Engineer: The target is a sulfotransferase: MNEDKRLNKKVLFIIGAGHSGSTLLGMILGANPKCFYSGEANKIKFLGTQNGEKENRYCKICGSNCPIWSDFNLPENYDLYEYLSLKTSKSNIIDSTKKISWINQRVDEVSKTSAKIYLIYLMRDGRAVVNSRIRKYPKMNVDQLISDWIDQINKTNELFENFSGKKIKLRYEELATEPERVIKSLCEFLKLSYNPKMLRYYEFEHHPLGGNTGTQSLVVKAQKKMIPNPHVELTKRNKYYYETHPLNIKLDLRWKKEMPENALNLFQNMAGTLNNEFMW

The starting design is a 68-residue minibinder: MKITIDKKASNKDPAKVVKQAIEKLKASGDKSESTKRKIAWFIYALEEVEKGGDVDDIEDMVEMGLDS

Folding the sequences together gives this model.
């Protein structure tokens, strides 16, 4: 491909443990006029597949009639991010896939192009992450959920430390409490113009694959008349919280009330030292 | 124990593929915490496949097991 004519200029990877706010951050950045937020781009492998009678994989917002993901087929002469820039007319592509092997492969491919690669390590207090997983996976033993978090953090730390390009750490809790300050600073680091409308991400068109349905439900709520058949559906575990949630960015501290004392004690014993950098 | 899942077979019959992965892990005799976590995640994923659950959630459970 002729690099003088490359449309994709930046690839922004949001890395970290799942349940750390990457969908929120991705949508805020995706509200920038130069950016497209793909969601978890590794989910392209599910486009056009079946789950029983349900048509599988499409945009979480649009469903099966998505201008970006309907009939998506990556041509052999394009890398993923160049093709997404072609389809969207956006020079910057944001990918919040957290799988290390995916990130390594995509970094290798993009590093051979003129595009710049940025890693954004979105950090969240491990107690909040584990509590979110206790809520989502109630049949899993808590020690296993904590061990999985430890493994994810160790692997993510290794990826981040070994990456020689542009990288930054960001705390979910700071984003949620001081969103304008954090996003302005992040835009400066990313060489993007800050627009205060980015904080009203729910007013913008989004086409994410995968990701947090709670955050996506706020976009659907804000845009109900413009999204006739949304794919997003709140589960029982999230329904009360997000139905009463304001559209504004708000710090989620549910773990402080919900996480059992024995789970907190086990977390401290197994992961407390690792969590020192993440503690809120 | 390392384990792999054939994505083409999984897309066609995910319950069968996840069941086979569980059987291989149990038959291995590997009692490591990593293998125990893999089995737990795959059992959870299998239950969701059988319920016709959300494919994103099912794949998240499978990926959690593979990465364990």
């Amino acid at each position: 491909m002729n690099e003088d004519k490359r449309l994709n200029k930046k690839v922004l990877f949001i890395i970290g443990a799942g349940h750390s706010g990457s969908t929120l951050l991705g949508m805020i950045l995706g509200a920038n006029p130069k950016c497209f937020y793909s969601g978890e781009a590794n989910k392209i492998k599910f486009l056009g597949t079946q789950n029983g009678e349900k048509e599988n994989r499409y945009c979480k917002i649009c469903g099966s009639n998505c201008p970006i993901w309907s009939d998506f087929n990556l041509p052999e002469n394009y890398d993923l991010y160049e093709y997404l820039s072609l389809k969207t007319s956006k020079s910057n592509i944001i990918d919040s896939t957290k799988k290390i092997s995916w990130i390594n492969q995509r970094v290798d491919e993009v590093s051979k192009t003129s595009a710049k690669i940025y890693l954004i390590y979105l950090m969240r207090d491990g107690r909040a992450v584990v509590n979110s997983r206790i809520r989502k996976y109630p049949k899993m033993n808590v020690d296993q959920l904590i061990s999985d978090w430890i493994d994810q953090i160790n692997k993510t730390n290794e990826l981040f430390e070994n990456f020689s390009g542009k990288k930054i750490k960001l705390r979910y809790e700071e984003l949620a409490t001081e969103p304008e300050r954090v996003i302005k600073s992040l835009c400066e680091f990313l060489k993007l113009s800050y627009n205060p409308k980015m904080l009203r991400y729910y007013e913008f068109e989004h086409h994410p694959l995968g990701g947090n349905t709670g955050t996506q439900s706020l976009v659907v709520k804000a845009q109900k008349k413009m999204i006739p058949n949304p794919h997003v559906e709140l589960t029982k575990r999230n329904k009360y919280y997000y139905e009463t949630h304001p559209l504004n960015i708000k710090l989620d501290l549910r773990w402080k009330k919900e996480m059992p004392e024995n789970a907190l004690n086990l977390f401290q014993n197994m992961a407390g030292t690792l969590n020192n950098e993440f503690m809120w | 124990m390392k384990i792999t899942i054939d994505k083409k077979a999984s897309n066609k019959d995910p319950a069968k593929v996840v069941k086979q992965a569980i059987e291989k892990l149990k038959a291995s005799g590997d009692k490591s915490e990593s293998t125990k976590r893999k089995i737990a995640w795959f059992i959870y994923a299998l239950e969701e496949v059988e319920k016709g659950g959300d494919v994103d959630d099912i794949e998240d459970m499978v990926e959690m097991g593979l990465d364990s």

How does it sit?

Analyst: None of these binders has been made or tested; structures and binding effects alike are predictions. Binder helix 3 lays W41 and Y44 against target Y137 and M140, while its R37 pairs with target D148 and D151. Acidic helix 4 meets several target lysines. This design is our first baseline.

Engineer: Does the binder's D57->N + E59->D variant lose affinity?

Analyst: No, predicted affinity is about the same, so the baseline stays. In helix 4, position 57 gives up its salt bridge to target K136, while 59 trades packing against target F46 for a bridge to R57. The changes may offset each other.

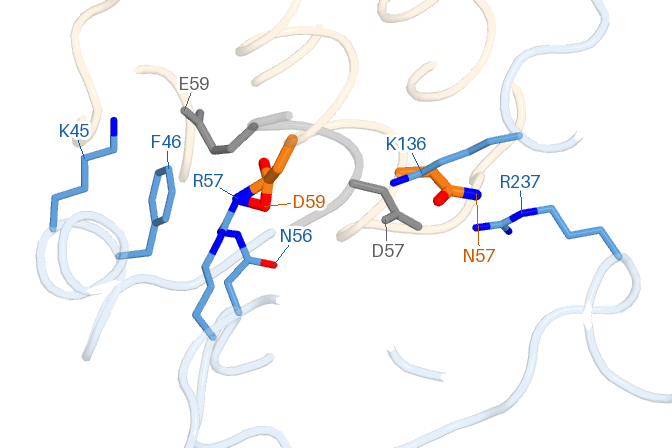
D57->N + E59->D, with old side chains gray, new ones orange and target residues, including F46, R57 and K136, blue. These views use one predicted model apiece and draw its polar contacts as dashes; the discussion ignores those that don't recur across predictions.

Engineer: Would E59->D alone be worth keeping?

Analyst: No, predicted binding declines. Aspartate is one carbon shorter and may reach target F46 less well here, but there is no reliable pose to confirm that.

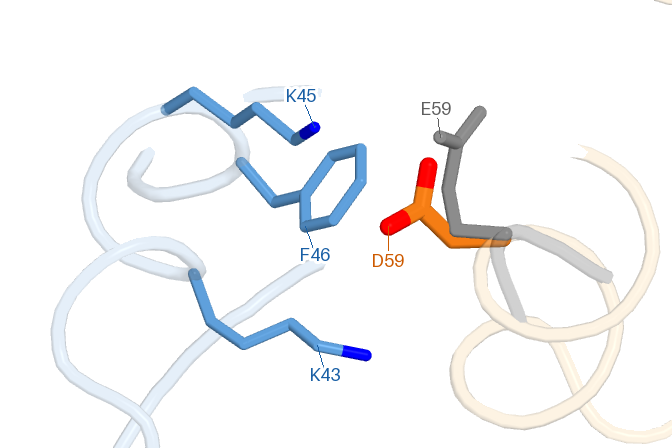
E59->D overlaid on the earlier pose, near target K43, K45 and F46.

Engineer: How does W41->F compare with the baseline?

Analyst: It probably binds far worse. This helix 3 tryptophan nestles against target Y137, M140 and L145 and hydrogen-bonds to D148. The variant's placement is uncertain, but phenylalanine is smaller and lacks the ring NH, so both packing and bonding plausibly suffer.

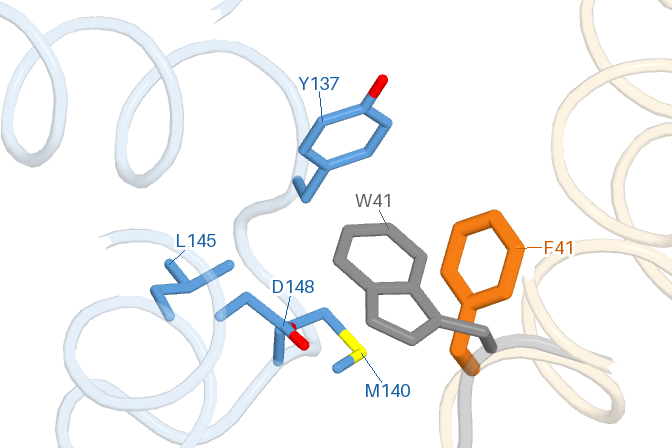
W41->F overlaid on the earlier pose, among target Y137, M140, L145 and D148.

Engineer: Would you keep M61->K or drop it?

Analyst: Drop it; modelled binding suffers. M61 in helix 4 rests against target Y137. No dependable pose emerges for lysine, whose charge may be costly in that nonpolar contact.

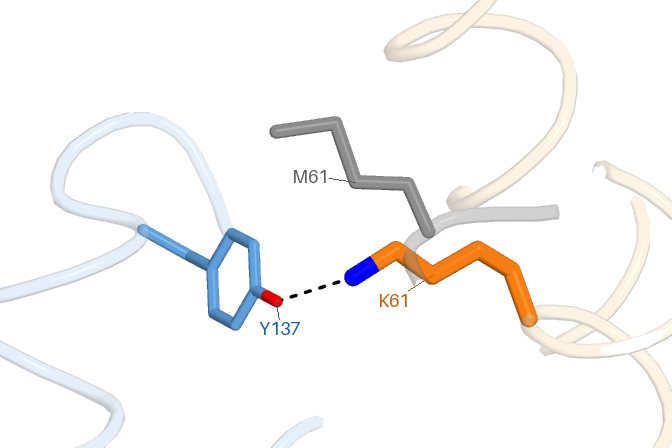
M61->K beside target Y137.

Engineer: Might W41->F + E47->K bind more poorly?

Analyst: Yes, much poorer binding is expected. Besides replacing the tryptophan, this reverses a helix 3 charge that pairs with target K139. The pose is unresolved, and since W41->F alone does great harm, the second mutation's share is unclear.

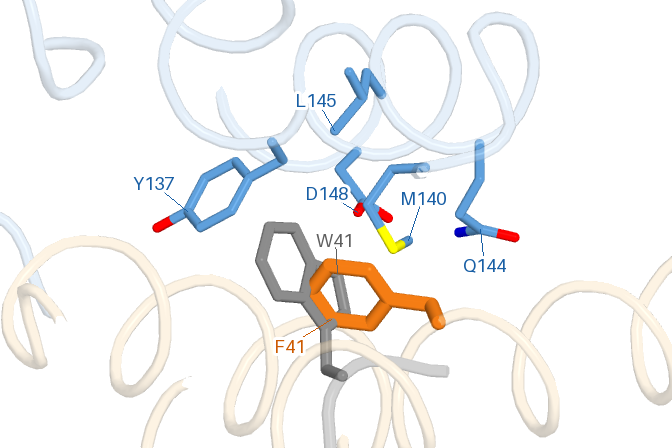
W41->F with target Y137, M140, Q144, L145 and D148.

Engineer: Does D56->Y lose affinity?

Analyst: Yes, a loss is predicted. D56 in helix 4 forms a salt bridge with target K60, which neutral tyrosine cannot preserve. Its bulk may matter too, though the variant has no clear placement.

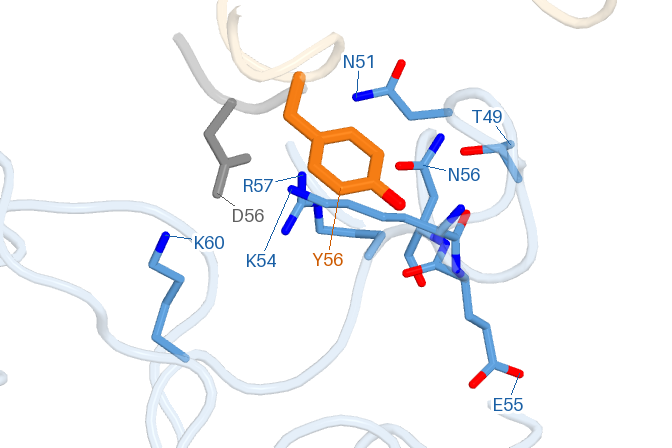
D56->Y overlaid on the earlier pose, near target N56, R57 and K60.

Engineer: If E59->P were adopted, would it be worth keeping?

Analyst: No, computed binding declines sharply, leaving no trustworthy pose. The glutamate lies against target F46 from within helix 4. Proline lacks the backbone NH a helix needs, so it may distort the segment presenting the neighbouring acids.

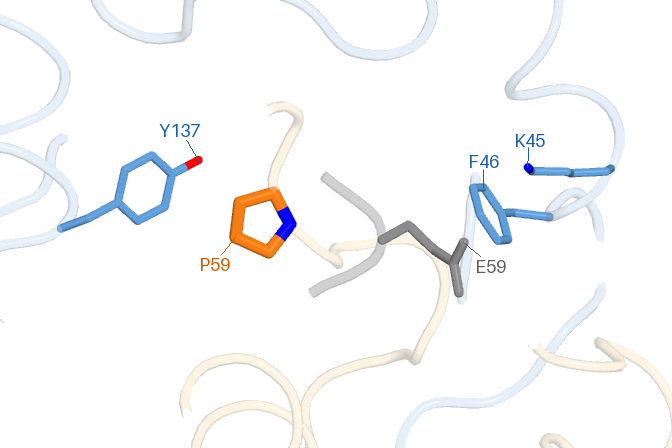
E59->P overlaid on the earlier pose, near target K45, F46 and Y137.

Engineer: How does Y44->F measure up against the baseline?

Analyst: It probably falls far short. Y44 in helix 3 packs against target Y137, K139 and M140. Phenylalanine keeps the ring and loses only the hydroxyl, so that group appears important. The baseline contacts don't explain why, and the variant cannot be placed reliably.

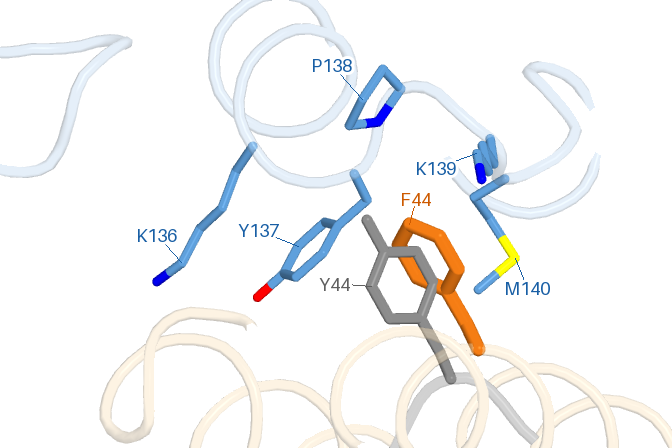
Y44->F with target Y137, K139 and M140.

Engineer: Keep K7->Y or drop it?

Analyst: Keep it; predicted binding improves greatly, making this the new baseline. K7 in helix 1 sits near target K45, positive against positive. Tyrosine removes that pairing and only grazes target F46, while binder V55 gains packing against target N51 and R57. With so little contact from the ring, relief of repulsion is a likely explanation.

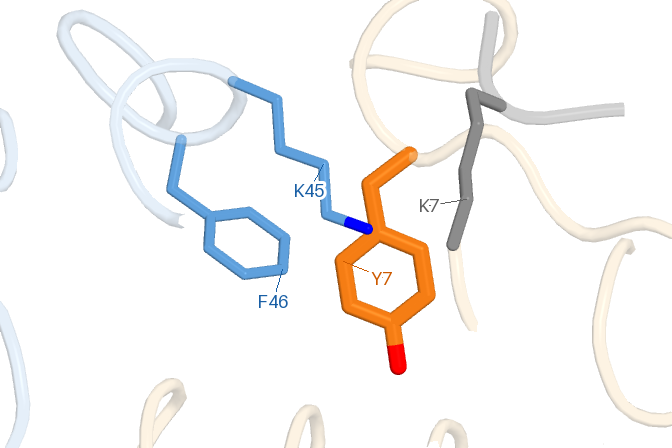
K7->Y beside target K45 and F46.

Engineer: On that baseline, might M64->R bind more poorly?

Analyst: Yes, weaker binding is expected. M64 in helix 4 packs against target D148. Arginine might seem a natural partner for that acid, but it lands near target R133, which probably repels it. Binder D56 also loses a bridge to target R57, and binder S68 its hydrogen bond to target D148.

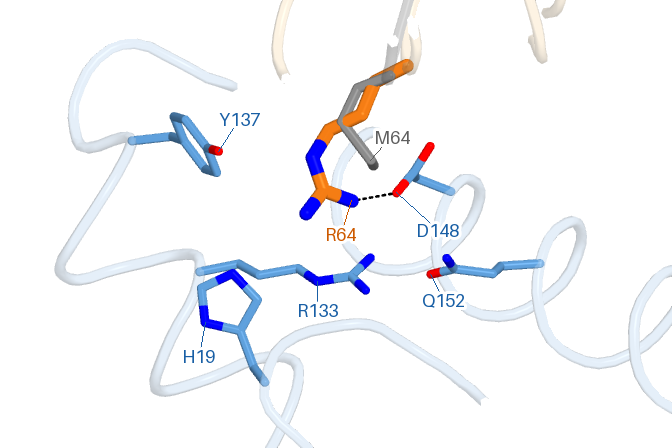
M64->R with target R133, Y137 and D148.

Engineer: With Y7 in place, does W41->F lose affinity?

Analyst: Yes, predicted affinity drops steeply, with no convincing pose. The gain in helix 1 apparently cannot replace the tryptophan's broad packing and its hydrogen bond to target D148.

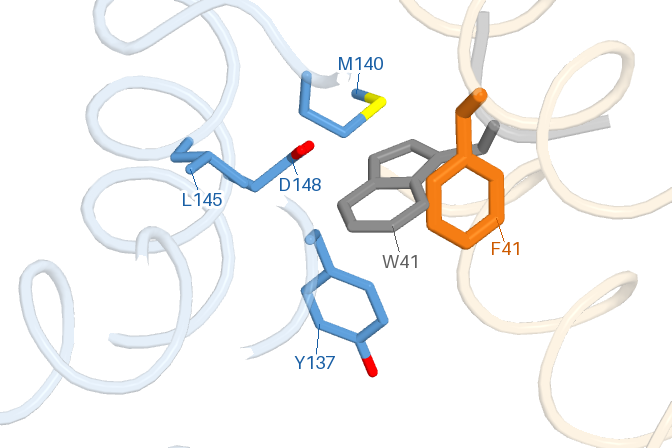
W41->F superimposed on the earlier pose, with target Y137, M140, L145 and D148.

Engineer: Would R37->Q be worth adopting?

Analyst: No, modelled binding declines heavily. From helix 3, R37 lies along target Q144 and S147 and bridges both D148 and D151. The variant's pose is uncertain, but shorter, neutral glutamine cannot form either salt bridge, which likely accounts for the loss.

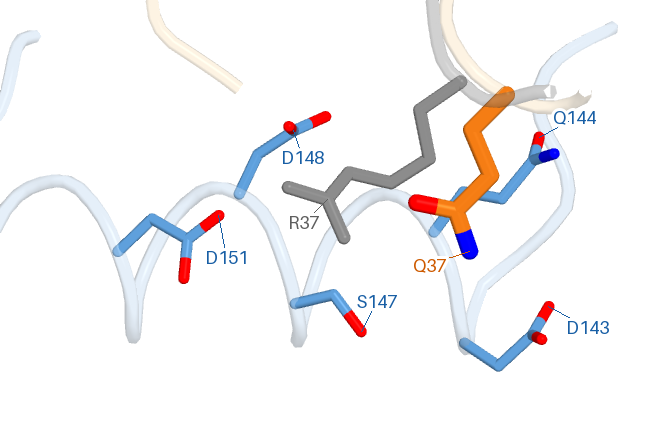
R37->Q overlaid on the earlier pose, near target Q144, S147, D148 and D151.

Engineer: Evaluate D67->N against the baseline.

Analyst: It probably underperforms. Both residues, late in helix 4, make a backbone hydrogen bond to target K155, so direct contacts don't explain this round. Losing a negative charge near target K99 and K155 may weaken longer-range attraction.

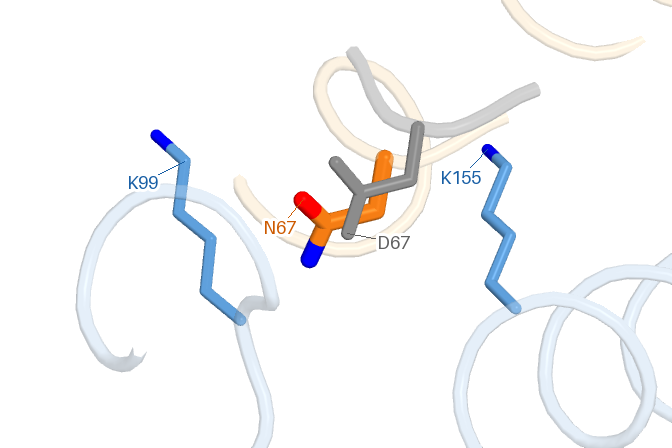
D67->N with target K99 and K155.

Engineer: Would you keep or drop W41->F + E47->K on this baseline?

Analyst: Drop it; binding is predicted to suffer badly, and no firm pose emerges. The pair removes the hydrogen-bond donor for target D148 and the partner for target K139. Again, W41->F alone could account for a loss this large.

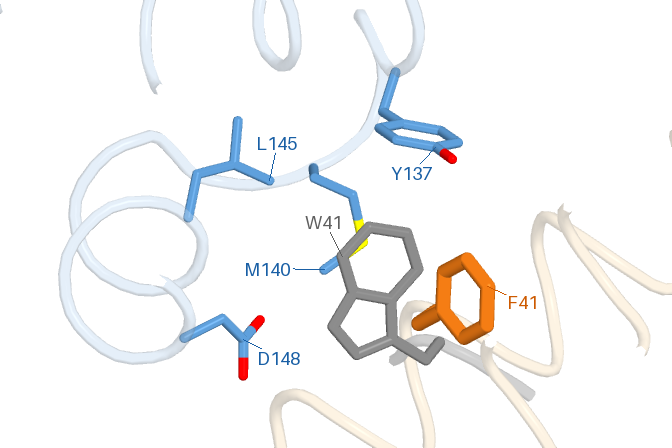
W41->F laid onto the earlier pose, beside target Y137, M140, L145 and D148.

Engineer: Might E59->D + L66->E bind more poorly?

Analyst: No; it is predicted to bind better, and both mutations join the baseline. In helix 4, L66 has no steady target contact, whereas E66 bridges target K45 and K99. Position 59 stays against target F46 and switches its bridge from K45 to R57.

Elsewhere, binder R37 gains a backbone hydrogen bond to target Q144, and binder Y44 bonds to the backbone of target K139. Binder W41 loses its packing against target D148, and binder D56 its bridge to target R57. Since E59->D alone hurts the starting design, E66 is a tempting explanation, but no round isolates it.

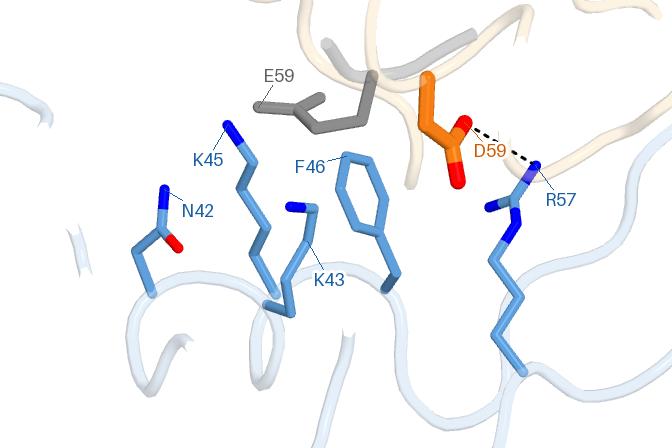
E59->D with target K45, F46 and R57.

Engineer: Does S10->H lose affinity?

Analyst: No, it gains predicted affinity and becomes the baseline. S10 in helix 1 makes no lasting contact, and histidine only brushes target F46 and R57. Nearby, however, binder Y7 now packs against target K45, and binder N11 hydrogen-bonds to target R57 and the K45 backbone. Binder E66 loses its bridge to that lysine. The benefit may be indirect, through better seating of helix 1.

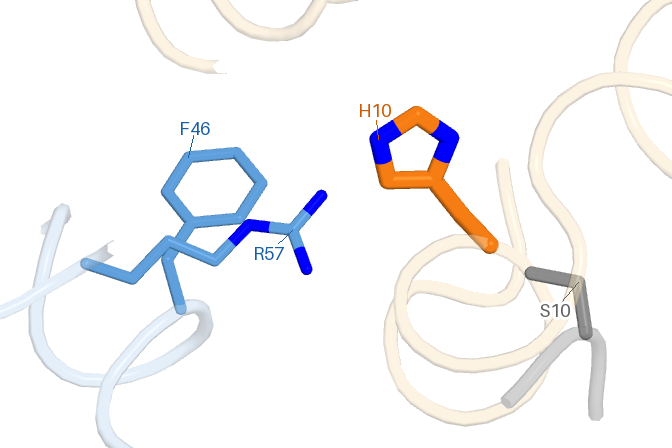
S10->H near target F46 and R57, with the old binder overlaid on the new pose.

Engineer: Which design comes out best overall?

Analyst: The one carrying K7->Y + S10->H + E59->D + L66->E. It has a confidently modelled interface and is predicted to bind far better than the start: MKITIDYKAHNKDPAKVVKQAIEKLKASGDKSESTKRKIAWFIYALEEVEKGGDVDDIDDMVEMGEDS

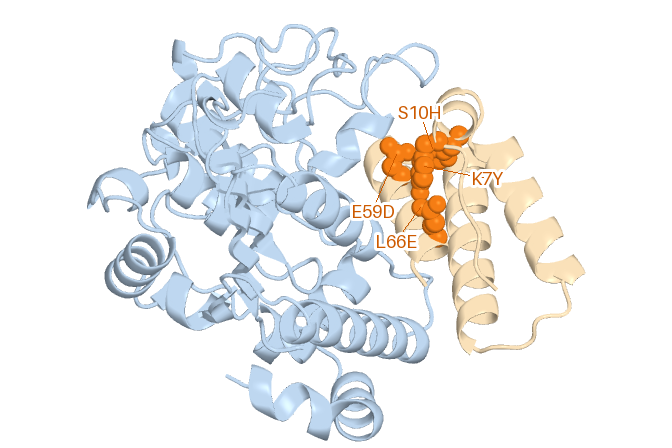
The final complex, with the target pale blue, the binder pale orange and side chains that differ from the start as orange spheres.

Engineer: What does this target want from a binder?

Analyst: The predictions favor three anchors on helix 3: arginine at 37 for target D148 and D151, tryptophan at 41 for broad packing and a hydrogen bond to target D148, and tyrosine at 44, hydroxyl included, against target Y137, K139 and M140.

On helix 4, they favor methionines at 61 and 64, with acids facing the target's basic residues, including at 56 and 67. Aspartate at 59 comes out ahead only alongside glutamate at 66. On helix 1, they favor tyrosine at 7 and histidine at 10, near target F46.

They argue against positive charge at binder positions 7, 61 and 64, proline at 59, and even conservative-looking replacements of the three anchors.